# Minibinder interface with a plant O-methyltransferase dimerisation domain-containing protein

The target is a plant O-methyltransferase dimerisation domain-containing protein from Bacteroidota, possibly a single domain of it.

Target sequence: METKALQPTPAAILQMGTGFWTSKVLLTAVQFELFTQLVKQPNQTAKDIKSKLDLKCTDRNTYDFLDCLSALGFLNREGLLETSRYSNTIDTGVFLDKAKLSYIRGLLEMQNEQGWNVWAKLDQGLKTGLIQHDVKNNG

Starting binder sequence: HNSDENFSEEAKENLRKFVKKMKRVVKAGKEYLEALGDEELSEKKREELADAAEDLFGYPASLASMLFSRPYVERLIKELEDIVENWEKLL

Here is the predicted structure of the unmutated complex.
């Protein structure tokens, strides 16, 4: 096989620099208790899920949300397009269902509620060497 | 409960490894909070907490350590203790 010559591309930079959305998609699904709903009734269509979660977005927004979760490995998807049915993976059914003792949602909610704010101050931490919540001097 | 009670022994062993890591973070977090007010000791304990957190979560220890305010660490301890308590019922 021919060795690929190095050519500049922004692809990896763009993927990493905008990659925060993948984490937010998972955290949003946890916030909505999607994985619990799929334990209660597996193999739901996007329309079933949209109704159960009372989502007011478009049908396409719902498909894209669920397909993103599937592509990230957090849902199993069977079927095509709007007839697709979604179910938990083994991991999400065990660790992200609020009815399970194995549930780890608290850590993920912590990241969704506090983690963003803390990591948003990384530049201040690096510039000052100080603990970020202790840096505020005057409002 | 039913799916949690049906873990294989291999799955339980994997969960025990995570419980050990979570307990390490809880212990290091509490020691760090107790050291606040002593500049030298708290620096040492913050590094120990960062090492434990990196082992559990995989993100870089020194970057995370600059983010360990009292409220953040208190929440982390609480959430990990809740998970450990529940997981130990399964193990």
């Amino acid at each position: 096989m021919e060795t690929k010559a190095l050519q500049p591309t922004p692809a990896a930079i763009l993927q990493m620099g905008t990659g925060f959305w993948t984490s937010k998609v998972l955290l949003t699904a946890v916030q909505f208790e999607l994985f619990t709903q799929l334990v209660k009734q597996p193999n739901q269509t996007a329309k079933d899920i949209k109704s159960k979660l009372d989502l007011k977005c478009t049908d396409r927004n719902t498909y894209d949300f669920l397909d993103c979760l599937s592509a990230l490995g957090f849902l199993n998807r069977e079927g095509l397009l709007e007839t697709s049915r979604y179910s938990n993976t083994i991991d999400t059914g065990v660790f992200l269902d609020k009815a399970k003792l194995s549930y780890i949602r608290g850590l993920l909610e912590m990241q969704n509620e506090q983690g963003w704010n803390v990591w948003a101050k990384l530049d201040q931490g690096l510039k000052t060497g100080l603990i970020q919540h202790d840096v505020k001097n005057n409002g | 409960h039913n799916s949690d009670e049906n873990f294989s022994e291999e799955a339980k062993e994997n969960l025990r490894k995570f419980v050990k890591k979570m307990k390490r973070v809880v212990k290091a977090g509490k020691e760090y909070l107790e050291a606040l007010g002593d500049e030298e000791l708290s620096e040492k304990k913050r590094e120990e907490l960062a090492d434990a957190a990196e082992d559990l979560f995989g993100y870089p220890a020194s970057l995370a350590s600059m983010l360990f305010s009292r409220p953040y660490v208190e929440r982390l301890i609480k959430e990990l203790e809740d998970i450990v308590e529940n997981w130990e019922k399964l193990l």

Every structure here, and every gain, loss or lack of change, is computed rather than measured.

## Binder helices 3 and 4

The first trial makes two replacements in binder helix 3, L63→H and L67→F. L63 rests against the target's W119 and L122, and L67 against its V118 and W119. Together they are predicted to leave binding about the same, so the starting design stays. H63 touches only W119, while F67 keeps the old contacts and adds L122 and Q132. The larger ring may make up for what the more polar histidine gives up.

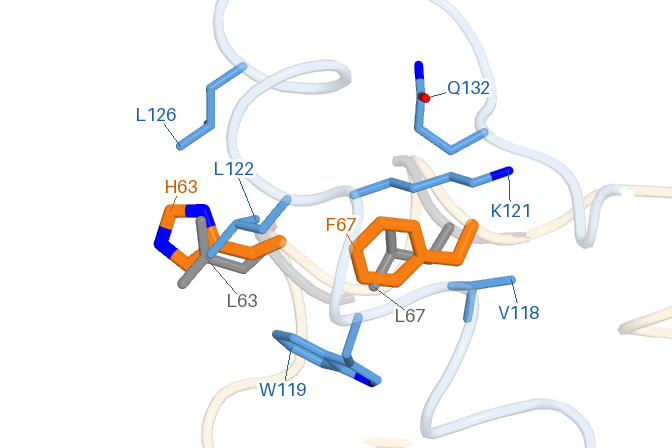
L67→F and L63→H near target V118, W119, L122 and Q132, with old side chains in gray, new ones in orange and target residues in blue. Dashes in these pictures mark polar contacts in a single prediction; the text follows the consensus of the predictions, so the two can differ.

In helix 4, L80→Y and I83→W replace two residues that lie on the target's L107, with I83 also touching its I104. Predicted binding hardly moves, and neither is kept. Y80 only grazes L107, whereas W83 retains both partners and reaches target R105. The binder's D82 forms a salt bridge with R105, and its W87 gains a hydrogen bond to the backbone of target Y103 but leaves I104. These gains and losses plausibly cancel.

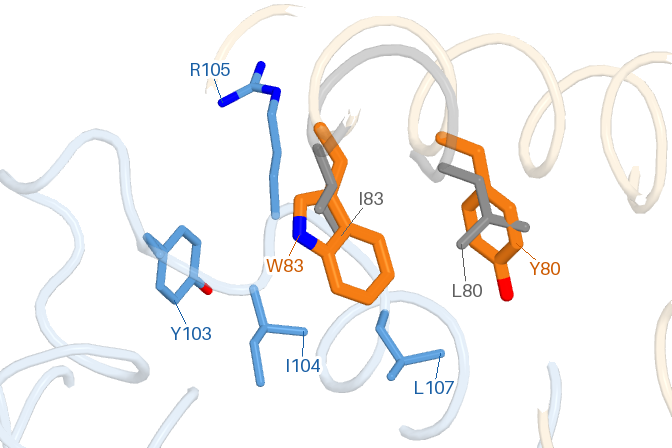
I83→W and L80→Y beside target Y103, I104, R105 and L107.

The next trial makes L67→M alone, changing the leucine that sits on target V118 and W119. This is predicted to improve binding, and the variant becomes the best design so far. M67 holds both contacts and extends to L122. A flexible, unbranched side chain probably fits this hydrophobic patch more closely. Phenylalanine also reached L122, but it came paired with H63, so its own effect is unknown.

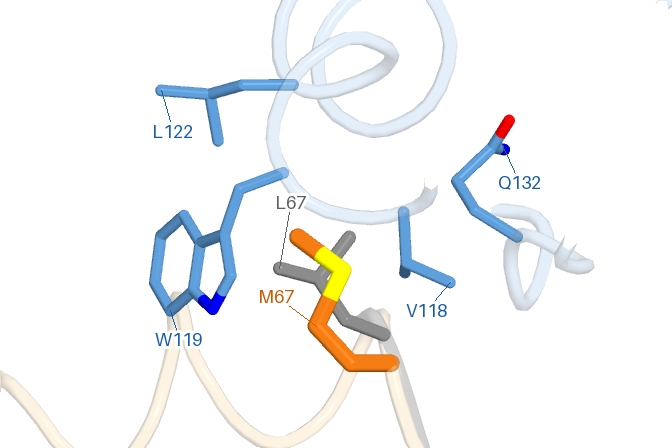
L67→M with target V118, W119, L122 and Q132.

## The binder's N-terminal loop and the surrounding helices

E5→V in the N-terminal loop is combined with E34→A in helix 1. Neither glutamate has a lasting contact with the target. The pair makes no real difference to predicted binding and is dropped. V5 settles against target V94 and K100, while A34 stays out of the interface. The added contact may be worth little, or losing E34 may offset it.

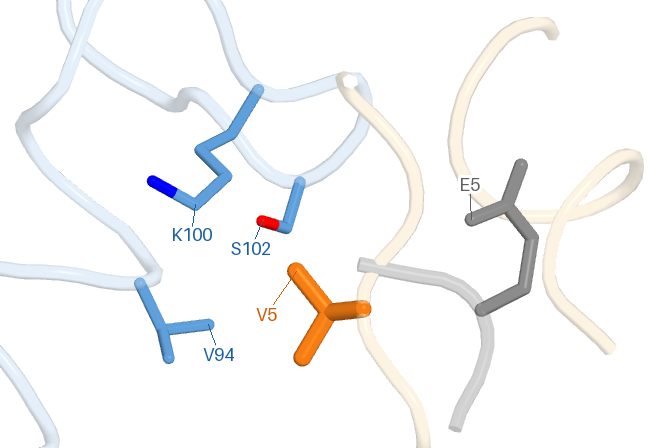
E5→V next to target V94, K100 and S102.

F7→Y changes a loop residue that leans on target V94, and S65→D changes a helix 3 residue that just brushes target I131. Binding is predicted to be essentially unchanged, and the best design so far stands. Y7 stays on V94 and hydrogen-bonds to S102, D65 remains at the margin, and the binder's A64 now meets target W119. The hydroxyl may gain little by exchanging water for a protein partner.

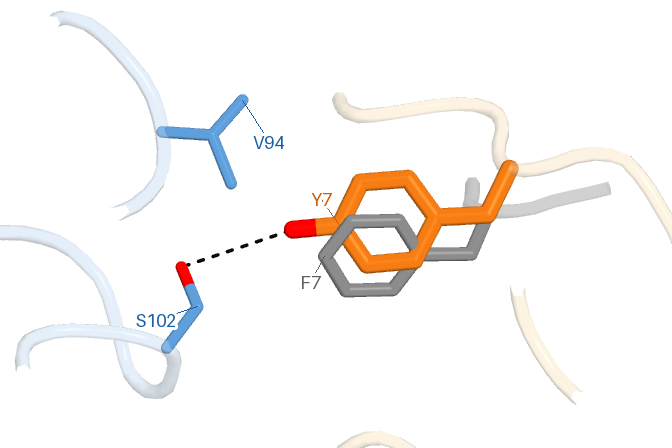
F7→Y by target V94 and S102.

The following trial pairs L15→E in helix 1 with N86→Y in helix 4. L15 lies against the target's F95, and N86 against its L101. The combination is predicted to impair binding severely and is discarded. E15 scarcely reaches F95. Y86 still touches L101, but the binder's K89 loses L101 and its L90 loses S102. A carboxylate is a poor partner for a phenyl ring, and tyrosine may displace the end of helix 4, so either replacement could be responsible.

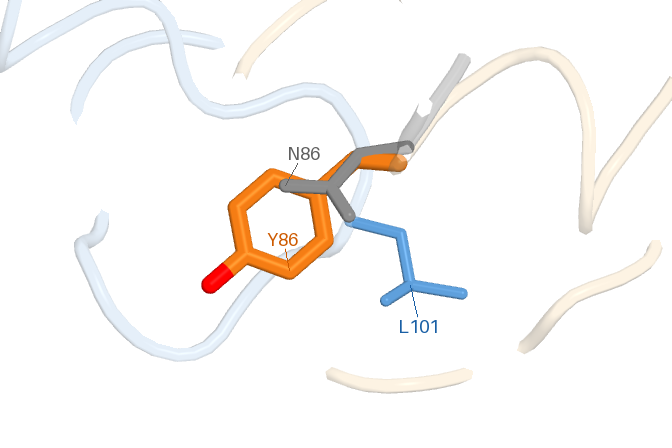
N86→Y against target L101.

S42→A, F68→G and E79→V are then tried together. S42 in helix 2 has no stable target contact, F68 in helix 3 skims target I131, and E79 in helix 4 sits on target G106. The set is predicted to improve binding, and all three enter the best design so far.

A42 and G68 have much the same contacts as before, while V79 covers L107 as well as G106. Along helix 4, Y72 gains target Q114 and I83 gains R105, though L80 leaves L107 and W87 leaves I104. Putting a nonpolar group in place of a charge beside L107 is a plausible source of the gain, but no variant isolates it.

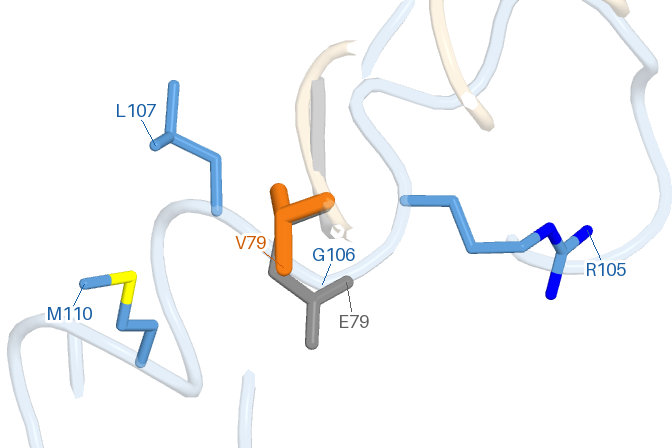
E79→V among target R105, G106, L107 and M110.

E5→V returns, this time with S62→G in helix 3. E5 now grazes target L101, and S62 has no lasting target contact. The pair is predicted to improve binding, and both replacements are carried forward. V5 again rests on V94 and K100, the binder's F7 adds target F95, and G62 stays clear of the target. Valine may help seat the loop, but it brought no net gain alongside E34→A, so G62 or the changed background could matter too.

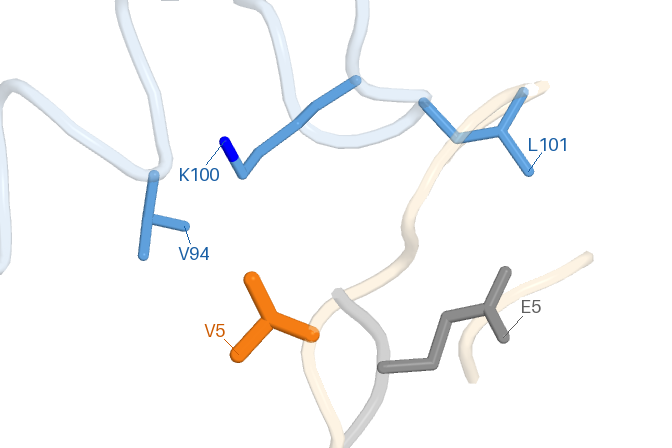
E5→V near target V94, K100 and L101.

## Binder helix 4 and the interface rim

I83→R replaces the helix 4 isoleucine that lies on target I104. On its own it is predicted to impair binding greatly, and I83 is retained. Arginine touches Y103 and I104 and hydrogen-bonds to the backbones of L101 and Y103, while some helix 3 contacts shift. The new bonds probably fail to repay the cost of bringing a charge into a nonpolar site. Size alone seems an unlikely cause, since tryptophan was tolerated here alongside Y80.

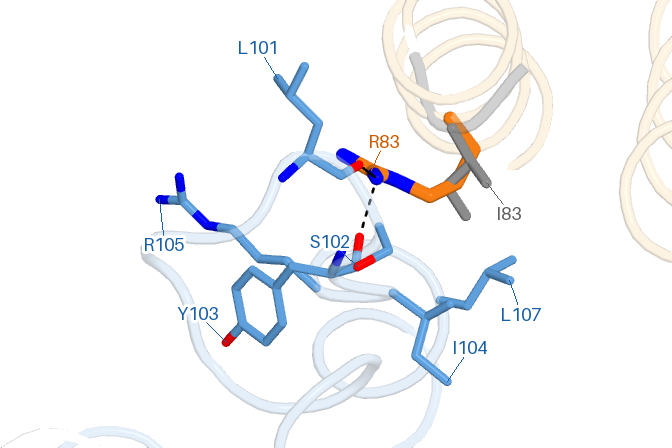
I83→R with target L101, Y103, I104 and L107.

Y72→L changes a helix 4 residue that lies across target M110 and Q114 and hydrogen-bonds to Q111. The replacement is predicted to impair binding, so tyrosine stays. L72 preserves the contacts with M110 and Q114 but cannot make the hydrogen bond, and the binder's M66 loses target L122. This mixed surface appears to suit a ring with a polar tip better than a purely aliphatic side chain.

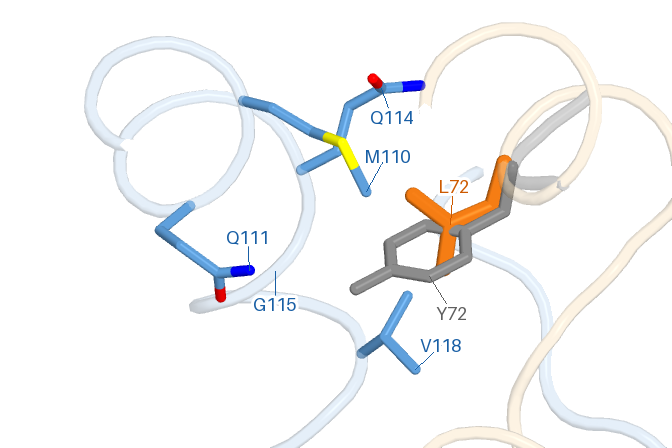
Y72→L facing target M110, Q111 and Q114.

In the N-terminal loop, S3→Q alters a serine that only brushes target K100. Predicted binding stays level, and the replacement is not adopted. Q3 makes no lasting target contact, which suggests that this position contributes little.

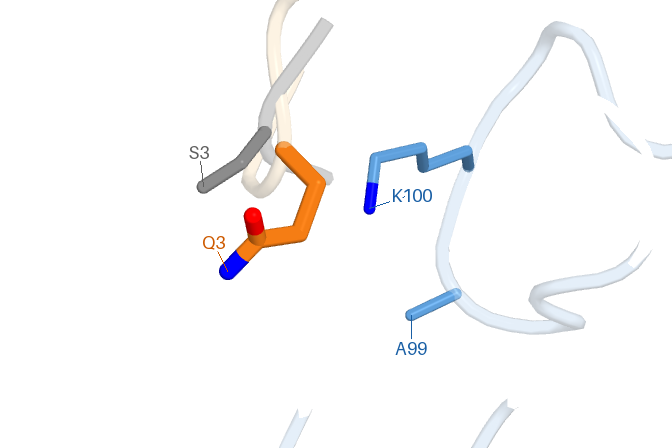
S3→Q near target A99 and K100.

P71→E replaces a proline at the start of helix 4 that is in faint contact with target Q114. Little change in binding is predicted, and the best design so far keeps its proline. E71 is just as peripheral, so its charge probably remains in water. The binder's M66 again loses target L122, suggesting that this contact alone does not decide an outcome.

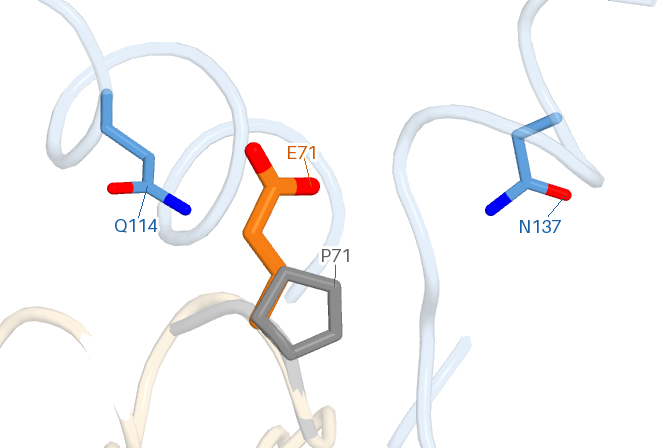
P71→E beside target Q114 and N137.

## Contacts around target F95, W119 and H133

One trial combines F7→K, L15→V and S69→F. F7 lies on the target's V94 and F95, L15 on F95, and S69, in the loop after helix 3, on H133. The three are predicted to impair binding heavily, and none is kept. K7 and V15 both lose hold of the target, while F69 spreads over V118, H133 and D134, and the binder's W87 regains target I104. Uncovering V94 and F95 is a likely cost, although crowding by F69 cannot be excluded.

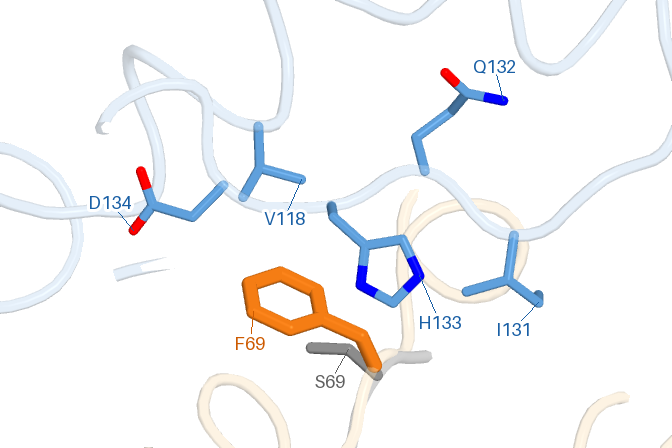
S69→F among target V118, H133 and D134.

L63→T and V79→M come next, with L63 resting on target W119 and V79 on target G106 and L107. A large drop in predicted binding follows, and the pair is set aside. T63 touches W119 and L122, but M79 keeps only G106. Farther off, the binder's Y72 loses its hydrogen bond to Q111 and its F7 leaves F95. Methionine may fit poorly against the target's glycine and shift the binder, or threonine may weaken helix 3; the trial cannot separate these.

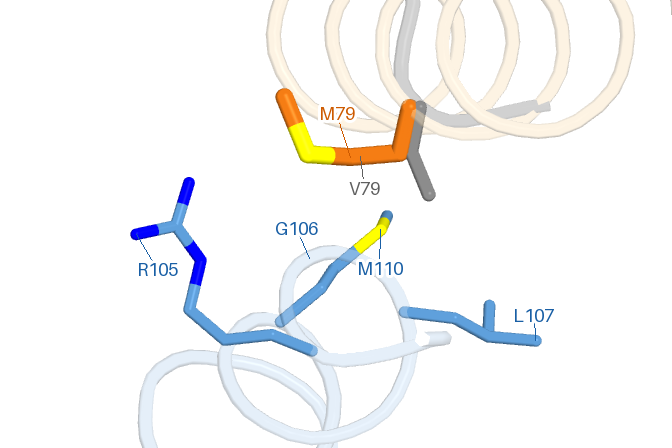
V79→M by target R105, G106, L107 and M110.

M66→I, S69→I and R75→K are made together. M66 in helix 3 covers target L122, G125 and L126 and shares a backbone hydrogen bond with Q132. S69 touches target H133. R75 in helix 4 lies on target M110 and Q114, with a salt bridge to E113 and a hydrogen bond to Q114. This set is predicted to impair binding sharply and is not carried forward.

I66 keeps G125 and L126 but loses L122 and the backbone bond, and I69 moves from H133 to Q132. K75 keeps its packing without either polar link. Branched side chains may distort the end of helix 3, and lysine lacks arginine's reach and broad hydrogen-bonding group, so several losses probably add up.

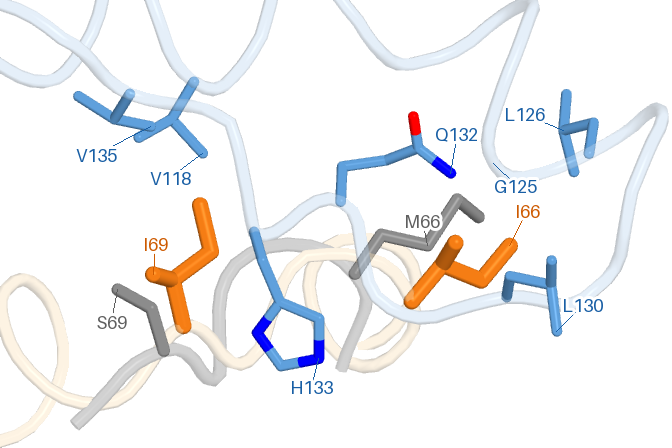
M66→I and S69→I with target G125, L126, Q132 and H133.

V5→T changes the loop valine that rests on target V94 and K100. The effect on predicted binding is negligible, and valine stays. T5 only skims V94, K100 and S102, while the binder's F7 picks up S102. Close packing at position 5 therefore seems dispensable.

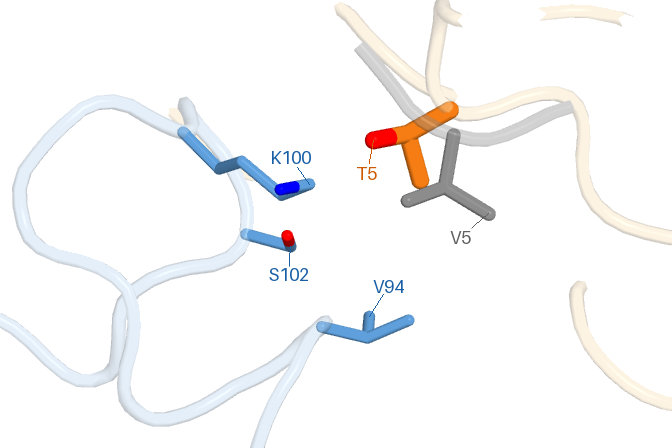
V5→T next to target V94, K100 and S102.

## The resulting interface

The best design overall carries E5→V, S42→A, S62→G, L67→M, F68→G and E79→V. It is predicted to bind far better than the starting design, and its interface is modelled with confidence.

Final binder sequence: HNSDVNFSEEAKENLRKFVKKMKRVVKAGKEYLEALGDEELAEKKREELADAAEDLFGYPAGLASMMGSRPYVERLIKVLEDIVENWEKLL

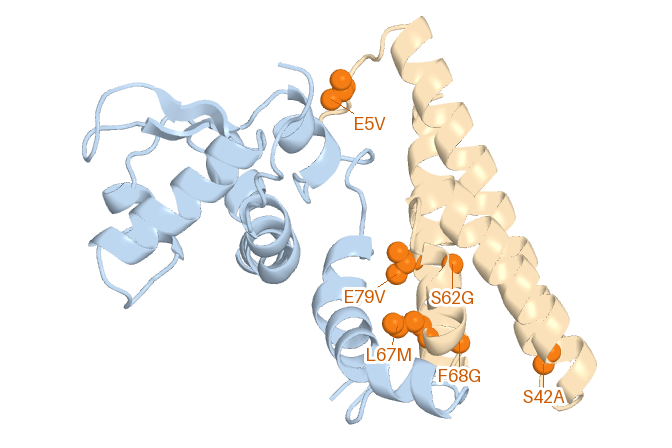
The whole final complex, with the target in pale blue, the binder in pale orange and side chains that differ from the start as orange spheres.

The predictions favor nonpolar cover for the target's hydrophobic patches. Binder F7 and L15 cover V94 and F95, L63 and M67 cover W119, V79 sits on G106 and L107, and I83 sits on I104. Single replacements support methionine over leucine at 67 and isoleucine over arginine at 83. The other preferences rest on combined replacements and are less certain.

They also favor keeping the polar links, most directly the bond from binder Y72 to target Q111. With less certainty, they favor R75 against target E113 and Q114, M66 with its backbone bond to Q132, and a small serine at 69. Binder W87 and L90 hold the target's L101–S102 loop but are never varied.

The computed results argue against charge at binder position 83, and probably at 7 and 15, and against shortening L15 or lengthening V79. Rim positions 3, 5 and 71 tolerate the polar replacements tried, and extra contacts or hydrogen bonds do not by themselves bring better predicted binding.